Side-chain chemistry at a nanobody interface with a DUF2171 domain

An exposed patch of strands and loops, with greasy side chains lying beside charged ones, poses an awkward chemical problem. A binder must cover the nonpolar surface without depriving the neighbouring charges of water or hydrogen-bond partners. Such a patch, on a DUF2171 domain-containing protein from Oxalobacteraceae, was the target for a nanobody. All structures were computer models, and the effects on binding were predicted from those modelled interfaces, not measured.

Target sequence: MIDYSKGRYIVKTLDGGYIGQIDEDEFVRNGVSLFYRIDGDEFYEAGGRLIGHIKDAVVRTSSGEAKFTIEAE

Starting nanobody: QVQLVESGGGLVQAGGSLRLSCAASGRTDSIYAMGWFRQAPGKEREIVGAILLTLGLIYYADSVRGRVTISRDYAQNTVYLQMNSLKPEDTAVYYCAAGTGKKSSHFILEGDYSYWGQGTQVTVSS

A model of the two together, with the target as the first chain:
Amino acid sequence: MIDYSKGRYIVKTLDGGYIGQIDEDEFVRNGVSLFYRIDGDEFYEAGGRLIGHIKDAVVRTSSGEAKFTIEAE
Amino acid sequence: QVQLVESGGGLVQAGGSLRLSCAASGRTDSIYAMGWFRQAPGKEREIVGAILLTLGLIYYADSVRGRVTISRDYAQNTVYLQMNSLKPEDTAVYYCAAGTGKKSSHFILEGDYSYWGQGTQVTVSS
């Protein structure tokens, strides 16, 4: 399992829209603003609601909906 | 120990603005995060926003995002909450809180905070 908190990554929508950046920590940020965070394979809204799980560089909800991709920067 | 003093609360008409200040004193070198919380009568205390001082990273609750701004002075001993486009629903006691510890990056939950100010009342009239 890749630890996405240990590298630099870009989080995007499935159609390539920019969401935010991971920069060697658990935070998914756009500029100084925090929007999401990761904990192991779990992907959260910053406020704490679980969005889904990361598998094969894709964040999927419990219903299987793909929400985001995570790409190496 | 850490002491926090809020100021800047008051009465304002809907659509108006207020700037709250939180001055920290004491062992301020131990503070890694500062947060703003609010509690309306009969409701649970909720986060408004917070800053992780080590990274300059800022969280805003969805209910206020776009209407509030957190900033700090150069010395990092005072944090501000600028509130714009105020609504009657923003009426609450606003609390400043400080997170302390050796190494922490958790700053969004009420339980992440050990020190609290006494609160400042914000009242928004229609």

Residues were numbered sequentially along each chain, without an antibody numbering scheme. In the starting model, the nanobody's CDR2 and CDR3 loops gathered around target F27 and L34 and reached the target loop at A46 and G47. Each design was made from the running best, initially the starting nanobody, and compared with it.

The first design carried I58W in CDR2, where the isoleucine's backbone was hydrogen-bonded to the backbone of target V32 and L34. The result was a large predicted loss, and the complex could not be modelled reliably. Tryptophan has the same backbone groups, so the contacts offered no direct explanation, although its bulk may have disturbed the alignment of the two chains.

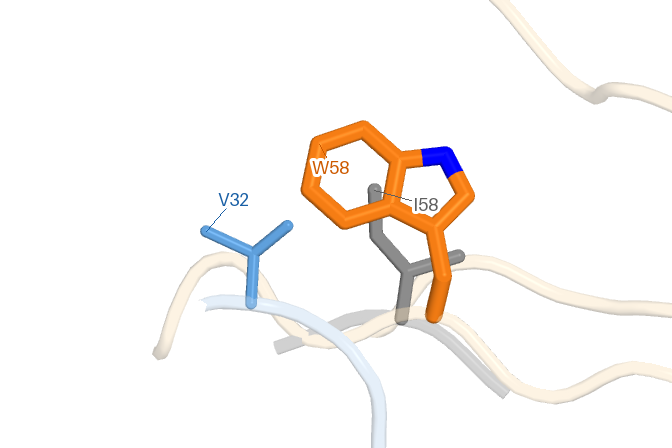
I58W near target V32, with the old side chain in gray, the new one in orange and target residues in blue. Throughout, dashed lines are the polar contacts of just the one model drawn; the text follows the consensus of the predictions, so the two can differ.

Y59K replaced the neighbouring CDR2 tyrosine, which lay against target A46 and G47. This design scored far below the running best and had no dependable predicted pose. Alanine and glycine leave a shallow surface that a flat ring can cover, and a flexible, charged lysine was probably a poor substitute.

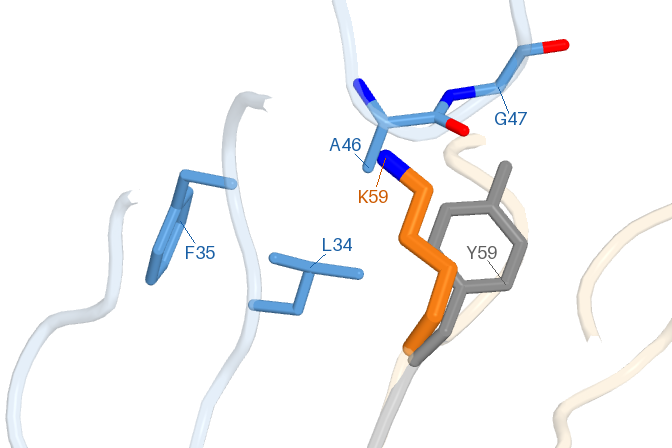
Y59K laid onto the earlier design's pose, with target L34, F35, A46 and G47.

L57M altered the CDR2 leucine that touched target F27, R29 and L34. The predicted effect was strongly negative, leaving the binder's position uncertain. Methionine is also hydrophobic, which suggested that leucine's compact, branched shape mattered as well as its greasiness.

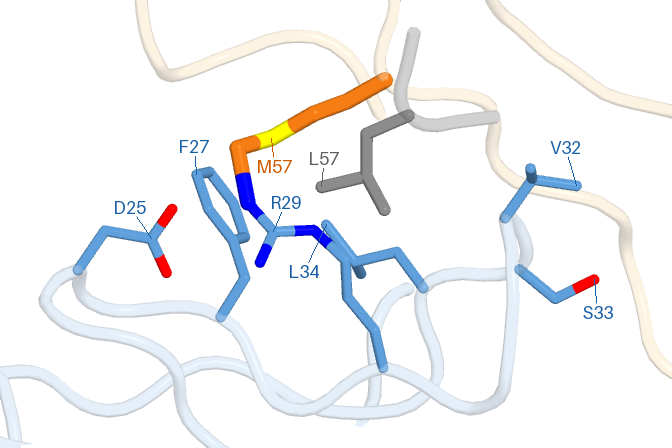
L57M among target F27, R29, V32 and L34.

With L57F, the same leucine on target F27, R29 and L34 gave way to an aromatic ring. A large predicted loss followed, again without a trustworthy model of the complex. The wider, rigid ring may not have fitted between these target side chains.

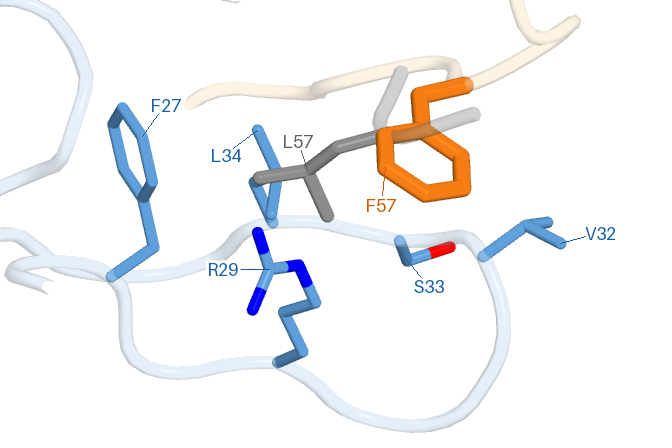
L57F beside target F27, R29 and L34.

Y59L exchanged the tyrosine covering target A46 and G47 for a nonpolar, aliphatic residue. The design scored far below the running best, and its placement was unresolved. Since an uncharged replacement also fared badly, the loss of the tyrosine itself seemed a better explanation than lysine's charge alone.

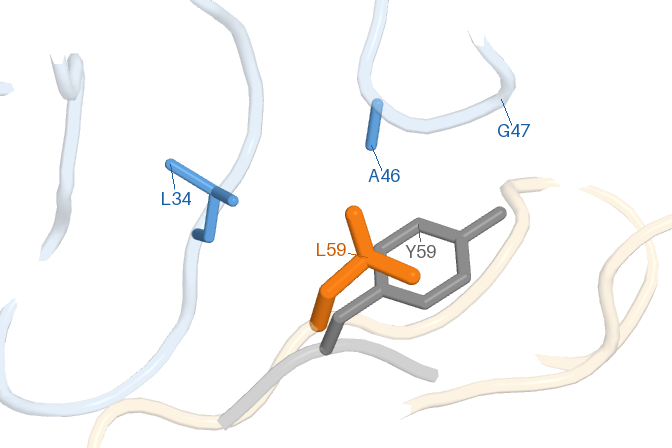
Y59L with target L34, A46 and G47.

In CDR3, S105Q lengthened a serine that was hydrogen-bonded to target E26. The predicted effect was about neutral, and the running best stayed in place. The glutamine rested against target F27 but no longer bonded to E26, so the added packing may simply have offset the lost polar contact.

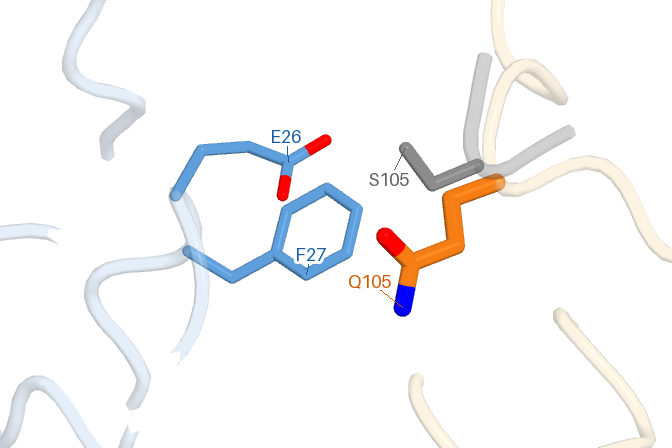
S105Q next to target E26 and F27.

Y59N put a small amide in place of the ring over target A46 and G47. Here the predicted loss was large, and no convincing binding geometry emerged. Asparagine can form hydrogen bonds, as tyrosine's hydroxyl can, but probably offered too little surface to cover this loop.

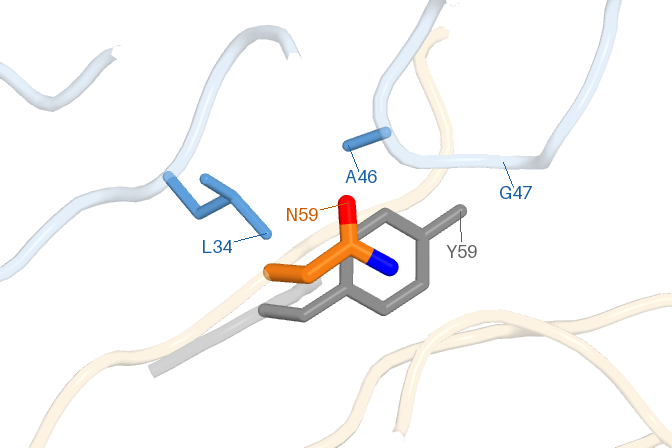
Y59N near target L34, A46 and G47.

I108V removed a carbon from the CDR3 isoleucine that leaned on target A46. It brought a predicted gain and became the running best. The valine only grazed target A46 and G47, so the contacts did not account for the gain. A smaller residue may have let the surrounding interface settle more comfortably.

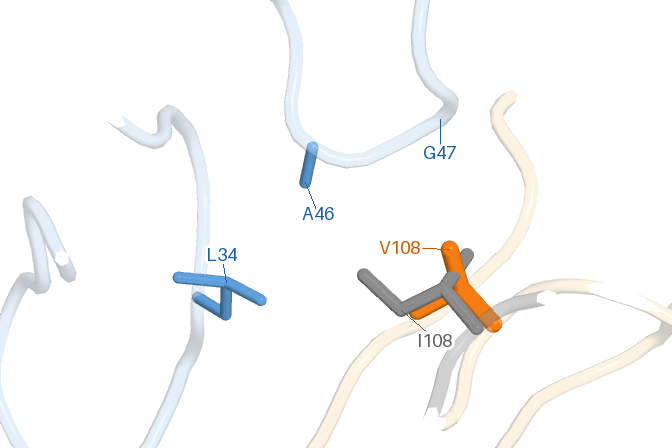
I108V alongside target L34, A46 and G47.

Y59K was then tried on the I108V background, again removing the tyrosine from target A46 and G47. The predicted effect was strongly negative, and the pose could not be established. Shortening residue 108 had not made lysine acceptable, consistent with a continued need for the ring.

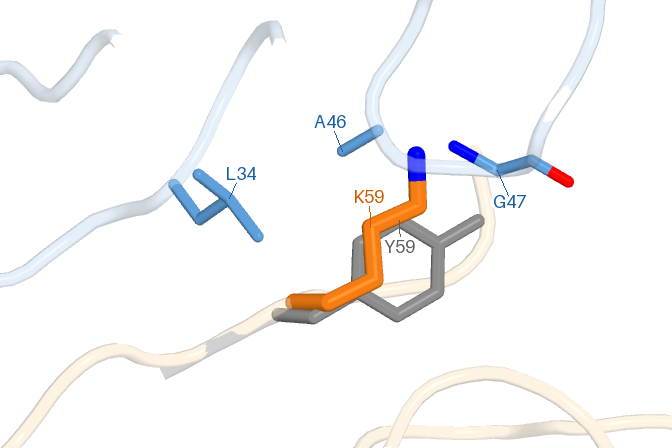
Y59K on the I108V background, laid onto the earlier design's pose, with target L34, A46 and G47.

S105N changed the CDR3 serine, which in the running best bonded to target E26 and also touched F27. This design scored above the running best and replaced it, carrying I108V + S105N. The asparagine kept both interactions, packed against E26 as well, and made a backbone hydrogen bond to target R37. Its amide, one carbon shorter than glutamine's side chain, apparently had the reach to donate to the carboxylate while staying close to the ring.

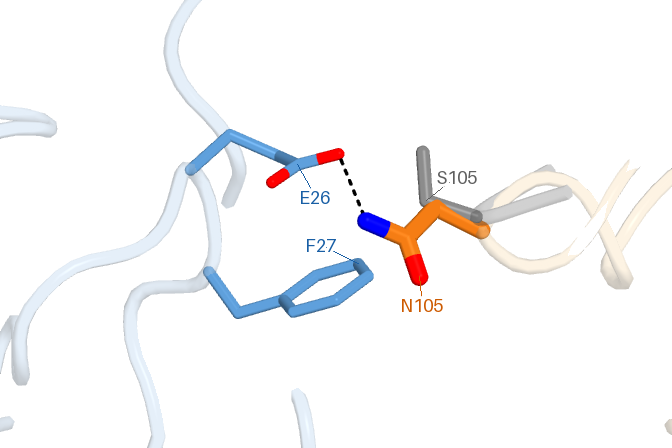
S105N with target E26 and F27.

N105G removed that side chain from a position now engaging target E26, F27 and R37. The outcome was a predicted loss. Glycine bonded to E26 through its backbone, but the packing and the link to R37 disappeared. Binder L57 picked up a contact with target V32, which seemingly could not make up for them.

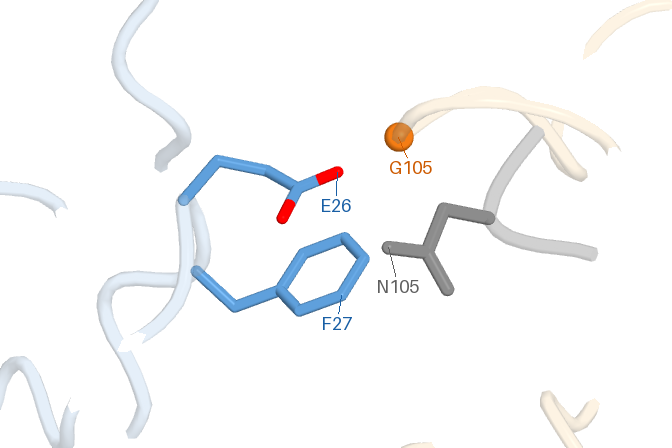
N105G beside target E26 and F27.

L57V shortened the CDR2 leucine, which at this stage lay against target F27 and R29. The predicted effect was negative. Valine kept both contacts and also touched target L34, but binder Y59 lost its contact with target G47. The shorter side chain may have shifted CDR2; together with methionine and phenylalanine, it pointed to a close fit for leucine.

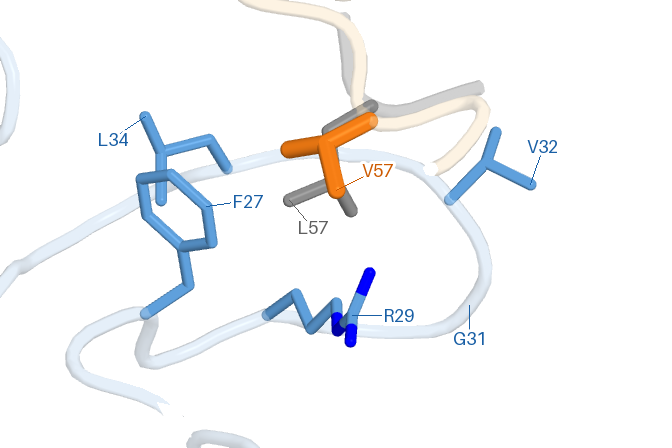
L57V among target F27, R29, V32 and L34.

F107W enlarged the CDR3 phenylalanine seated on target F27 and L34. The design scored far below the running best. Tryptophan still touched both residues, but binder N105 came away from F27, while binder L57 gained a contact with target V32. The larger ring probably displaced its neighbours, although such small contact changes hardly explained the size of the loss.

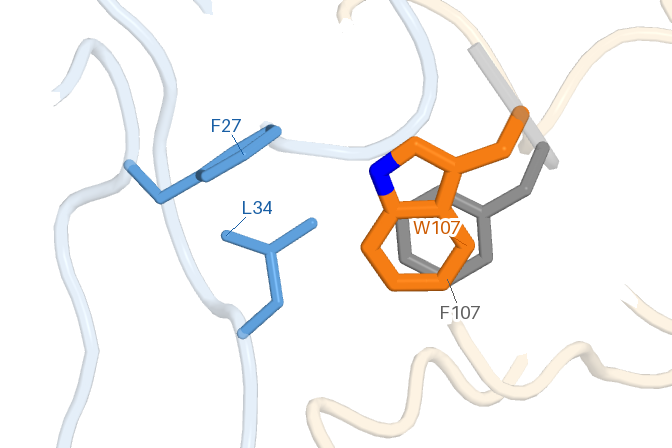
F107W against target F27 and L34.

H106Y replaced a CDR3 histidine that only brushed target R37. A predicted loss resulted. The tyrosine packed against R37 and hydrogen-bonded to the backbone of target A46 and G48, yet binder N105 lost its hydrogen bonds to target E26 and R37. The new interactions appeared to come at the expense of more valuable ones next door.

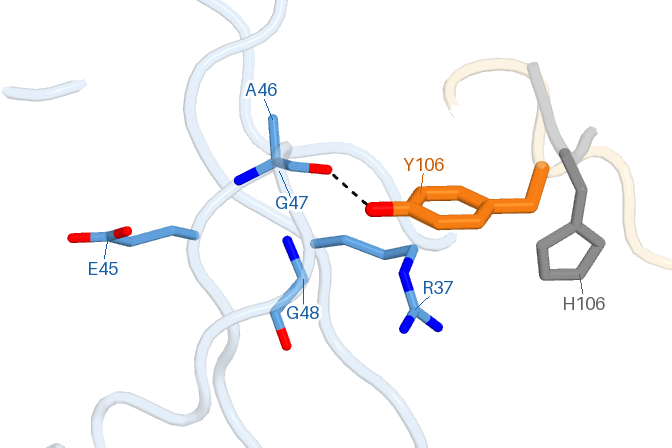
H106Y with target R37, A46, G47 and G48.

F107M substituted a flexible chain for the ring on target F27 and L34. The predicted effect was strongly negative. Methionine left F27 and scarcely reached L34, and binder N105 lost both its hydrogen bond to target E26 and its packing on F27. Binder L57 and V108 gained contacts with target V32 and G47, respectively. The phenyl ring had probably both covered the hydrophobic patch and held CDR3 in position.

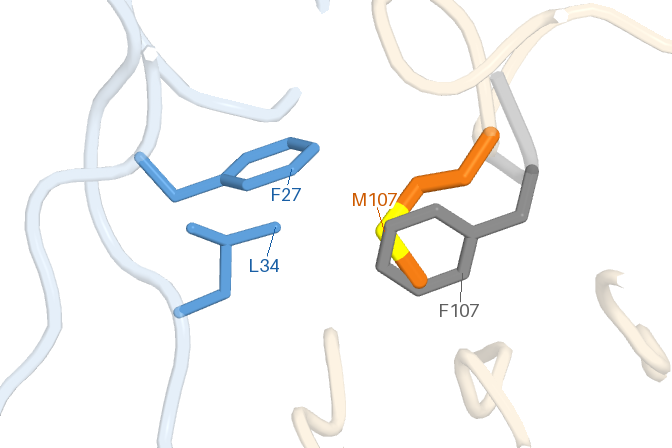
F107M near target F27 and L34.

N105Y placed an aromatic residue where asparagine had packed on target E26 and F27 and bonded to E26 and R37. The predicted loss was large. Tyrosine preserved the packing but none of the hydrogen bonds. A bulky ring pressed against a carboxylate without bonding to it may have been costlier than having no side chain at all.

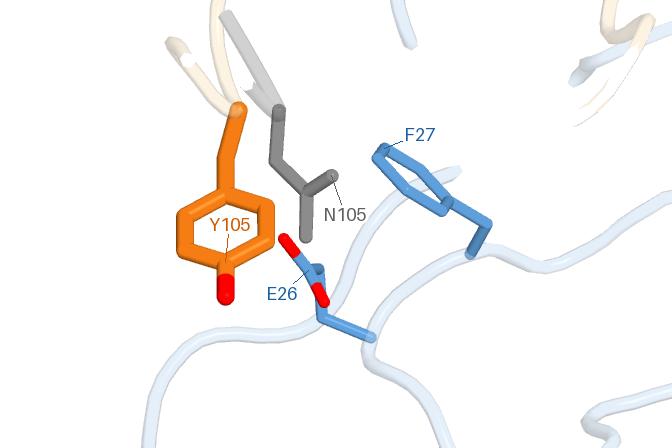
N105Y next to target E26 and F27.

F107I put a branched aliphatic residue in place of the phenylalanine on target F27 and L34. This design scored far below the running best. Isoleucine lost F27 and made only glancing contact with L34, and binder N105 lost its backbone bond to target R37. Binder L57 and V108 again reached target V32 and G47. With tryptophan and methionine also disfavored, the patch seemed to need a flat ring of phenylalanine's size.

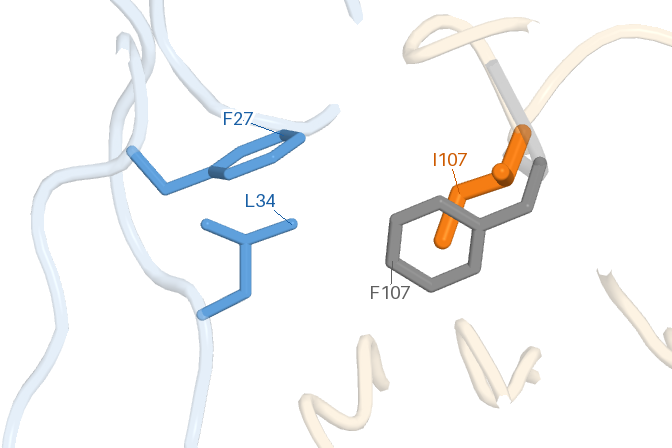
F107I with target F27 and L34.

L55K introduced a positive charge at a CDR2 leucine that rested on target F27. The predicted effect was positive, and the design became the running best. Lysine kept the contact with F27 and formed a salt bridge with target D25. It likely suited this boundary between nonpolar and acidic surface because its hydrocarbon stem could lie on the ring while its amino group reached the carboxylate.

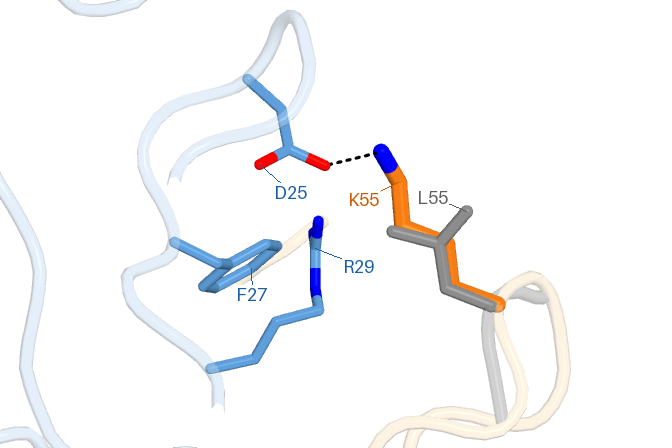
L55K beside target D25, F27 and R29.

The best design overall was L55K + S105N + I108V, a large predicted gain over the starting nanobody, although its interface was modelled with only moderate confidence. In that model, binder H106 was also hydrogen-bonded to target R37.

Final nanobody: QVQLVESGGGLVQAGGSLRLSCAASGRTDSIYAMGWFRQAPGKEREIVGAILLTKGLIYYADSVRGRVTISRDYAQNTVYLQMNSLKPEDTAVYYCAAGTGKKSNHFVLEGDYSYWGQGTQVTVSS

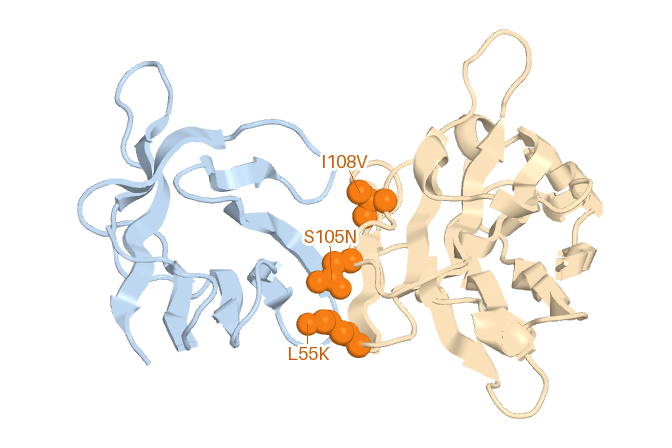
The whole final complex, with the target in pale blue, the binder in pale orange and side chains that differ from the start as orange spheres.

The predictions favored a binder that covered target F27 and L34 with closely fitted hydrophobic residues, namely phenylalanine at binder position 107 and leucine at 57, which also lay against target R29. They favored keeping tyrosine at 59 over target A46 and G47, and isoleucine at 58 rather than tryptophan where the backbones paired. Binder L52 on target F27 and binder R65 on target F35 also contributed contacts but were never varied, nor was binder D62, which remained near the like charge of target E45.

The predicted gains came around this core, from lysine at binder position 55 for target D25, a short amide at 105 for target E26, and the smaller valine at 108 beside target A46. The changes to avoid were larger aromatic residues at 57, 58 and 105 to 107, removal of the ring at 59 or 107, and new contacts that cost N105 its hydrogen bonds. Even conservative hydrophobic swaps in the core were predicted to weaken binding.